Engineer: The target is a bacterial pectinacetylesterase.

Target sequence: MQWVEENFQMPFRIFVTGSSAGGYGAIMGFPTIKEAYPDSQVYVLGDAANGIVGEDFQEDSIFNWDIQVPTWIPGFEAGYTPDMEISDVYLNIADYYTDSKLGQFTTAWDWNQTFFYYVMLNIDDPGSWETGWPAEWCSWNSKMLDYAYETADGAPNYRYYIAAGDYHTIMMSPEFYTEDSAGVSFAKWVKMMVNNPLNPHWGSPGGKWQNVECTDCLDPLPCP

Starting minibinder: SDNQTLIIIFTDDFTIYVYIDFDEGTIYIRIEIKNSDDVLEITVDDDGNISTFAFSDGGLKYEDAEFVDDDDWINVIVYINGDTSYGPIWS

This is the structural model for those sequences.
Amino acid sequence: MQWVEENFQMPFRIFVTGSSAGGYGAIMGFPTIKEAYPDSQVYVLGDAANGIVGEDFQEDSIFNWDIQVPTWIPGFEAGYTPDMEISDVYLNIADYYTDSKLGQFTTAWDWNQTFFYYVMLNIDDPGSWETGWPAEWCSWNSKMLDYAYETADGAPNYRYYIAAGDYHTIMMSPEFYTEDSAGVSFAKWVKMMVNNPLNPHWGSPGGKWQNVECTDCLDPLPCP
Amino acid sequence: SDNQTLIIIFTDDFTIYVYIDFDEGTIYIRIEIKNSDDVLEITVDDDGNISTFAFSDGGLKYEDAEFVDDDDWINVIVYINGDTSYGPIWS
């Protein structure tokens, strides 16, 4: 971001976000941004980028993301390996940057993430993709919850916001302002995240930036 | 005071930067297209005057922008190539 240095004052605050593939880009790119702007307060929010992938996705040409992890972080010295769970990658990033806040948004039943996960598991059967993918809703939801709970329990600077329903992404949609999960407005939750101790008017350190999960997540299918 | 905020939004197709200077009352928006040299720049001065610059081989063309203030958030809706799918922040 050379244009910032050439034309603007160094920002006090940087909010990094992205939706879907861009959500993975935001979280994986956050370390580089923080290193480039060490005096800035940097926050990252991944939108619908929960890291639920098929077991052999590195051999899957359609979903080969060429994941590049920041090699200066302990545990990433040899780069990304396929045996790394994406939740462990997120946890390592959060543990390394304890002065930053990291968040994740998803609906409980995100149809697009579930479809993507089904395709990864069924890469050799493209005829099944359009109609077969709902079979993975319960599996995807279960893994998403496990990842969210594991990361938030392991890193005090990491929080999740899980909304009812099945829609994909929020950051560039009207739902940014209208979504309310368990009585917590999403727009307000984001404001609580980006506040800091030096700006007490909204989302002070004693504010309620917390993990949020729907109380009735509106299951699309019966799950065990 | 140091009251400048940078917002960075990554999507599948583009990266949006929004630089807000709350002391000067100005907004700068930069949209970079992935795998392209295409760039759109939008500047809003402290009087609300909008100026734009576009470098585009792929037909990126600024058409309009809207600013909507909602509960301490400033929304910027940018219309590009007659399609709101490239709108940069909140729609």

Every structure and binding outcome here is computed, not measured.

The first trial is R to I at binder position 30, where arginine rests against the target's W3. How is binding predicted to change?

Analyst: It is predicted to weaken. Isoleucine still meets W3, but the binder's Y17 and Y28 lose contact with it, so the substitution may disturb how they surround that ring.

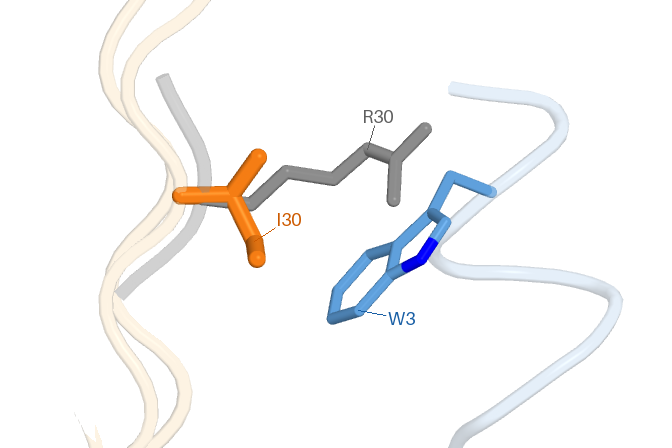
R to I at position 30 beside target W3, with the old side chain gray, the new one orange and the target blue. In every panel, a dashed line is a polar contact in that particular model; the text goes by what most predictions agree on, which may be fewer bonds.

Engineer: Next is Y to H at position 28, which touches target W3 and F8. Is this variant expected to bind more tightly than the start?

Analyst: No, predicted binding is essentially unchanged. Histidine reaches both aromatic residues, so a smaller ring apparently suffices.

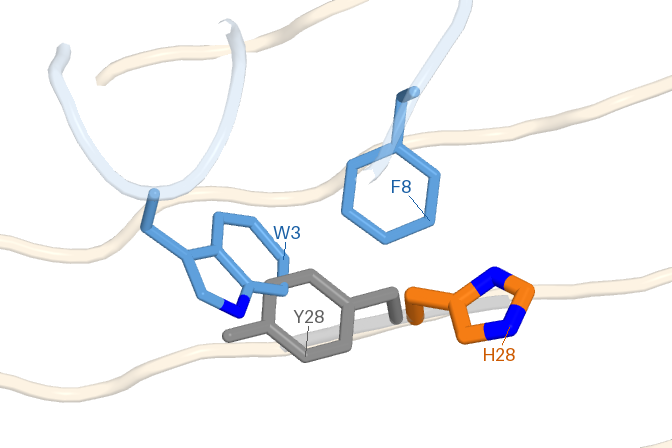
Y to H at position 28, with target W3 and F8.

Engineer: Now T to L at position 5, N to L at 75 and W to L at 90. T5 grazes target R13, N75 contacts and hydrogen-bonds to target Y177, and W90 has no steady partner. Does this outperform the start?

Analyst: No, it is predicted to be on par. L5 lies against R13, L75 keeps the Y177 contact without the hydrogen bond, and L90 finds no lasting partner. That bond seems dispensable, though opposing effects could cancel.

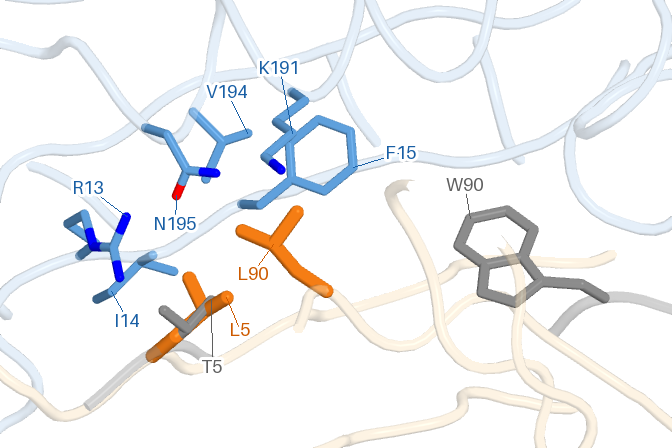
W to L at position 90 and T to L at 5, with the old binder overlaid on the new pose near target R13, F15 and V194.

Engineer: How does W to L at position 90 fare alone, replacing that unengaged loop tryptophan?

Analyst: Predicted binding is about the same. Leucine reaches target V194, which apparently adds too little to matter.

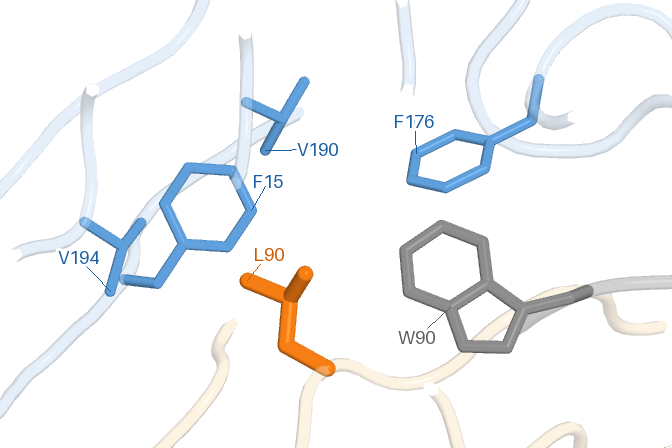
W to L at position 90, with the old binder overlaid on the new pose near target F15, F176, V190 and V194.

Engineer: And T to L at position 5 alone, where threonine brushes target R13? Does it bind more tightly?

Analyst: No, computed binding hardly moves, so the start remains the current lead. Leucine makes fuller contact with R13, but binder D12 loses its hydrogen bond to target A21, possibly offsetting that.

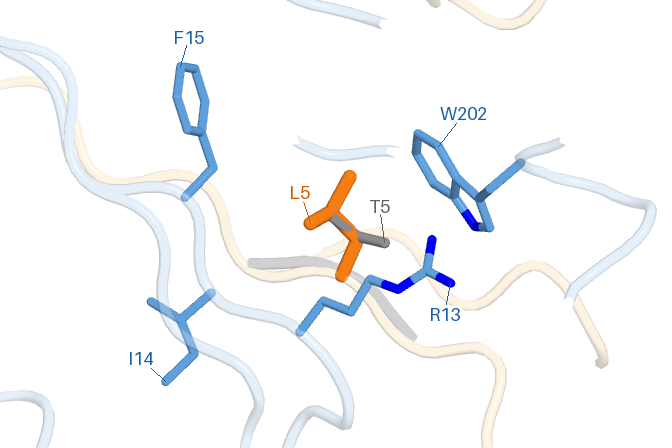
T to L at position 5, with target R13, I14, F15 and W202.

Engineer: Take Q to N at position 4, T to L at 5 and Y to H at 28. Q4 hydrogen-bonds to target Q9 and pairs with the backbone of F12 and R13. T5 skims R13, and Y28 meets W3 and F8. Does the combination outperform the current lead?

Analyst: Yes, it is predicted to, and all three substitutions carry forward. N4 touches target P11 and hydrogen-bonds to F12's backbone, L5 rests on R13, and H28 keeps both partners. Binder E41 also gains a hydrogen bond to W3. The substitutions at 5 and 28 are neutral individually, so the gain could come from N4 or from their interplay.

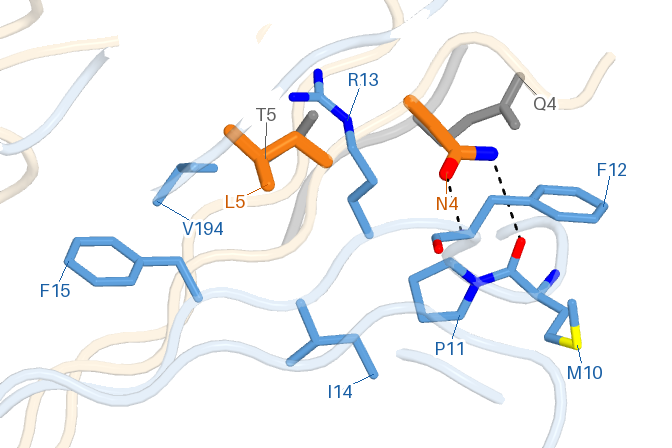
Q to N at position 4 and T to L at 5, with target P11, F12 and R13.

Engineer: Now L to G at position 6, R to H at 30 and D to N at 72. L6 nestles among target V4, P11 and I14, R30 meets W3, and D72 grazes K191. What is the outcome?

Analyst: Predicted binding is severely impaired. G6 keeps the backbone pairing with target R13 and F15 but has no side chain to pack. H30 still meets W3, and N72 has no stable contact. Glycine probably leaves a cavity and loosens the strand, although its effect is not isolated.

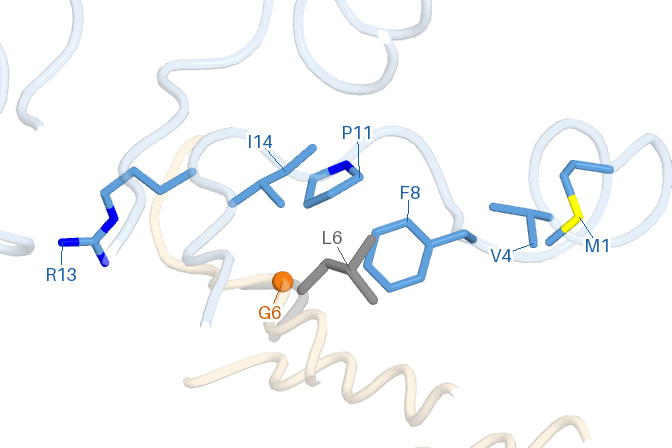
L to G at position 6, with target V4, P11 and I14.

Engineer: G to I at position 87 replaces a strand residue with no regular target contact. Is binding tighter?

Analyst: Yes, it is modelled as tighter, and this becomes the current lead. I87 only brushes target Y177, while contacts appear elsewhere, including binder I16 with target M172. Isoleucine favors strands far more than glycine does, so it may help by steadying the sheet.

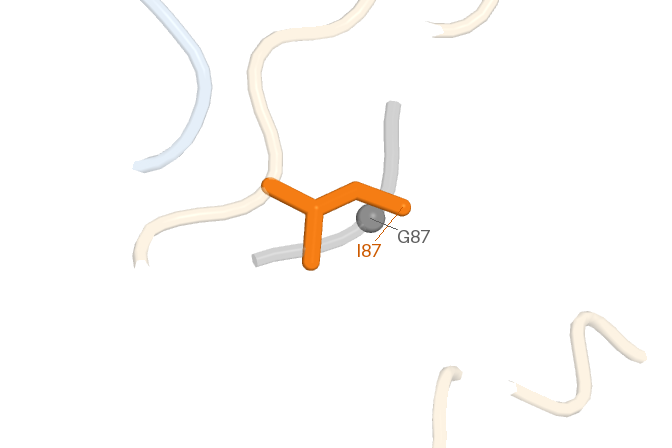
G to I at position 87, with no target residue close enough to draw.

Engineer: Does R to D at position 30, again replacing the arginine against target W3, outperform the current lead?

Analyst: No, the predictions put them level. Aspartate keeps the contact, and binder Y19 also reaches W3. Positive charge seems unnecessary here. Given the earlier isoleucine result, preserving the neighboring contacts may matter more.

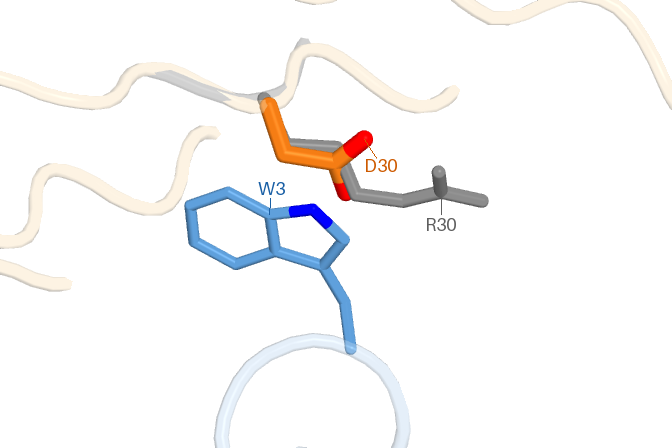
R to D at position 30, with target W3.

Engineer: What comes of I to V at position 29, which scarcely reaches target W3?

Analyst: Expected binding is unchanged. Valine is just as peripheral, and probably suits the strand equally well.

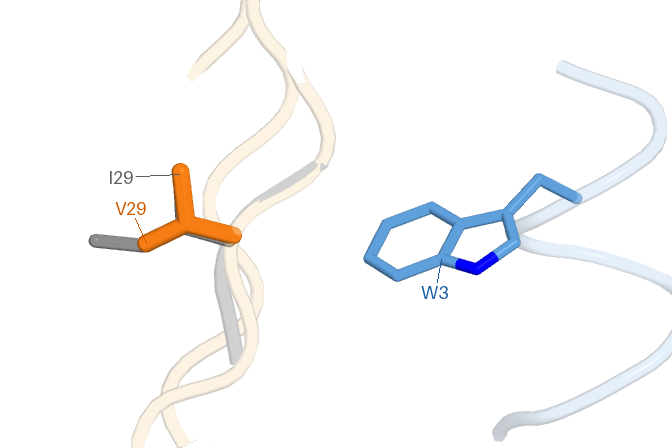
I to V at position 29, with target W3.

Engineer: W to L at position 90 comes up again. In the current lead, W90 lies against target F15, F176, V190, K191 and V194. Does this variant bind more tightly?

Analyst: Yes, predicted binding is tighter, and L90 is kept. It holds the four hydrophobic partners and drops K191, while binder T11 gains target M172 and binder W73 gains T178. With the loop now seated on this patch, a compact side chain may fit better, which could explain why the same substitution is neutral in the starting design.

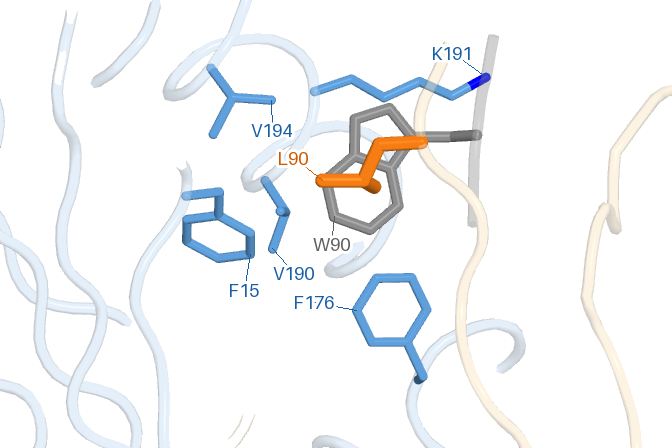
W to L at position 90, with target F15, F176, V190, K191 and V194.

Engineer: Next is N to E at position 4. Asparagine touches target P11 and hydrogen-bonds to the backbone of M10 and F12. Does glutamate outperform it?

Analyst: No, it is predicted to underperform. E4 keeps P11 and pairs with target R13's backbone, but loses both earlier bonds. Its longer, charged side chain cannot donate hydrogen bonds, which likely suits this loop poorly.

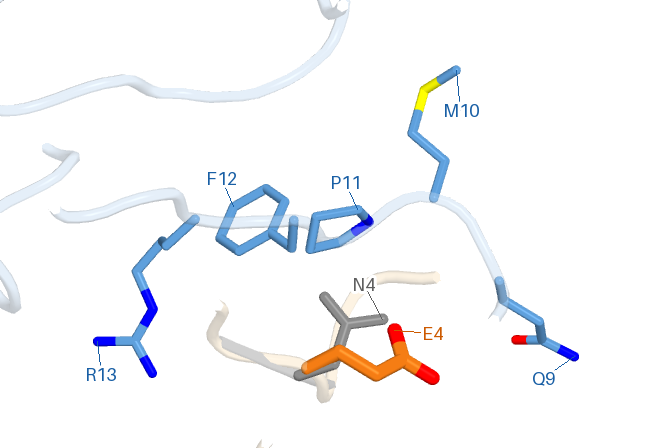
N to E at position 4, with target M10, P11, F12 and R13.

Engineer: Consider F to N at position 10, D to Y at 72 and I to D at 89. F10 sits against target V16, G22 and A26, while the other two skim Y177. How does binding respond?

Analyst: It is predicted to fall sharply. N10 retains G22 and the backbone pairing with target T17 and S19, but loses V16 and A26. Y72 and D89 make only glancing contact. A polar group in a hydrophobic site is a plausible cause, though any of the three may contribute.

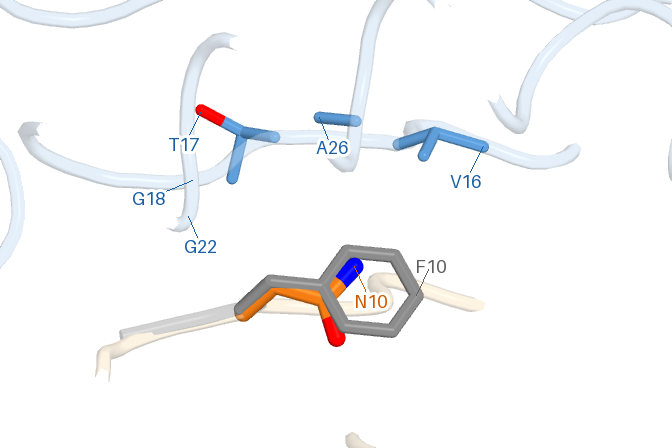
F to N at position 10, with target V16, G22 and A26.

Engineer: Does I to Y at position 7, which leans on target F15, tighten binding?

Analyst: No, computed binding is weaker. Tyrosine still meets F15, but binder D2 loses target F12, and N4 loses M10 and P11. The bulkier ring may displace the beginning of the strand.

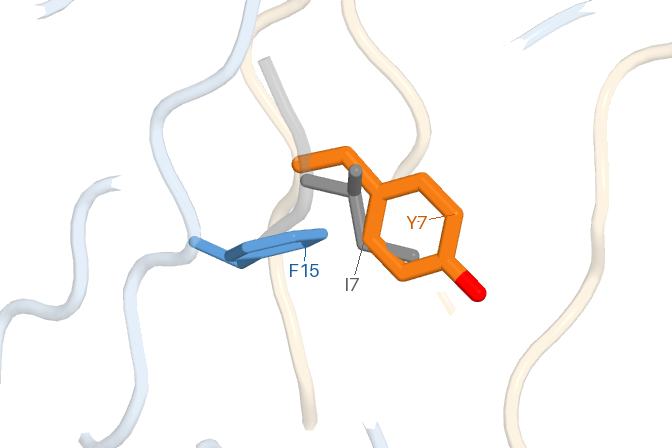
I to Y at position 7, with target F15.

Engineer: L to I at position 90 alters the residue touching target F15, F176, V190 and V194. Does it beat the current lead?

Analyst: No, predicted performance is on par, and leucine stays. Isoleucine keeps only F15 and V190, suggesting some tolerance in aliphatic shape.

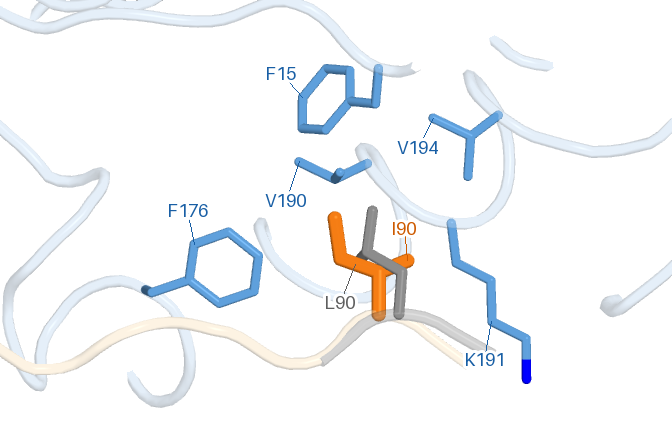
L to I at position 90, with target F15, F176, V190 and V194.

Engineer: Now N to M at position 4, I to N at 29 and R to L at 30. N4 holds the target's M10 to F12 loop, I29 grazes W3, and R30 rests on it. What happens?

Analyst: Predicted binding is far worse. The variant cannot be placed reliably on the target, so contacts offer no explanation. Losing N4's hydrogen bonds or unsettling the binder's third strand could contribute.

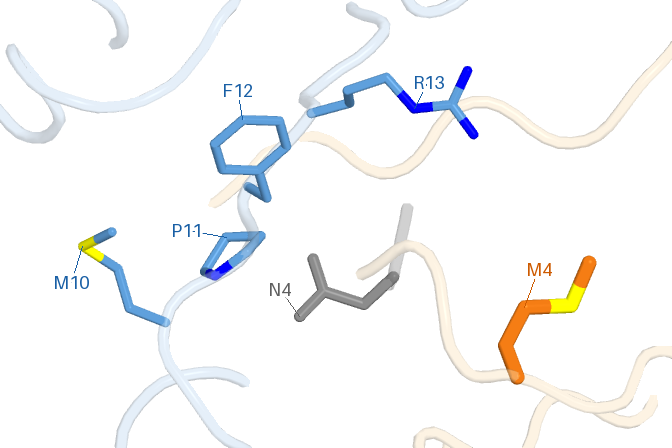
N to M at position 4, with the variant overlaid on the earlier design's pose near target M10, P11, F12 and R13.

Engineer: Which design ranks best overall?

Analyst: The one carrying N4, L5, H28, I87 and L90, which is predicted to bind far better than the start and has a confidently modelled interface.

Its sequence: SDNNLLIIIFTDDFTIYVYIDFDEGTIHIRIEIKNSDDVLEITVDDDGNISTFAFSDGGLKYEDAEFVDDDDWINVIVYINGDTSYIPILS

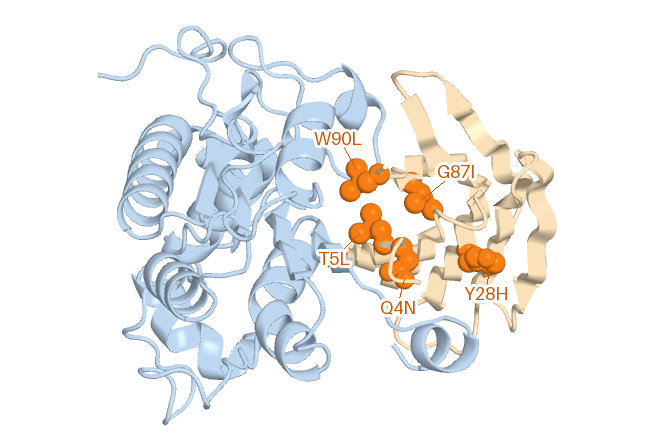
The final complex, with the target pale blue, the binder pale orange and side chains that differ from the start as orange spheres.

Engineer: What does this target want from a binder?

Analyst: The predictions favor a strand that pairs with the target's backbone from R13 to S19 and carries hydrophobic side chains, notably L6, I7 and F10. They favor a short hydrogen-bond donor at binder position 4, and rings at 17, 19 and 28 around target W3 and F8. Further along, they favor a strand-forming residue at 87, and leucine or isoleucine at 90 against the patch around target F15 and V190.

They disfavor glutamate at 4, tyrosine at 7 and isoleucine at 30. Glycine at 6 and asparagine at 10 also look best avoided, though that evidence comes only from combined substitutions.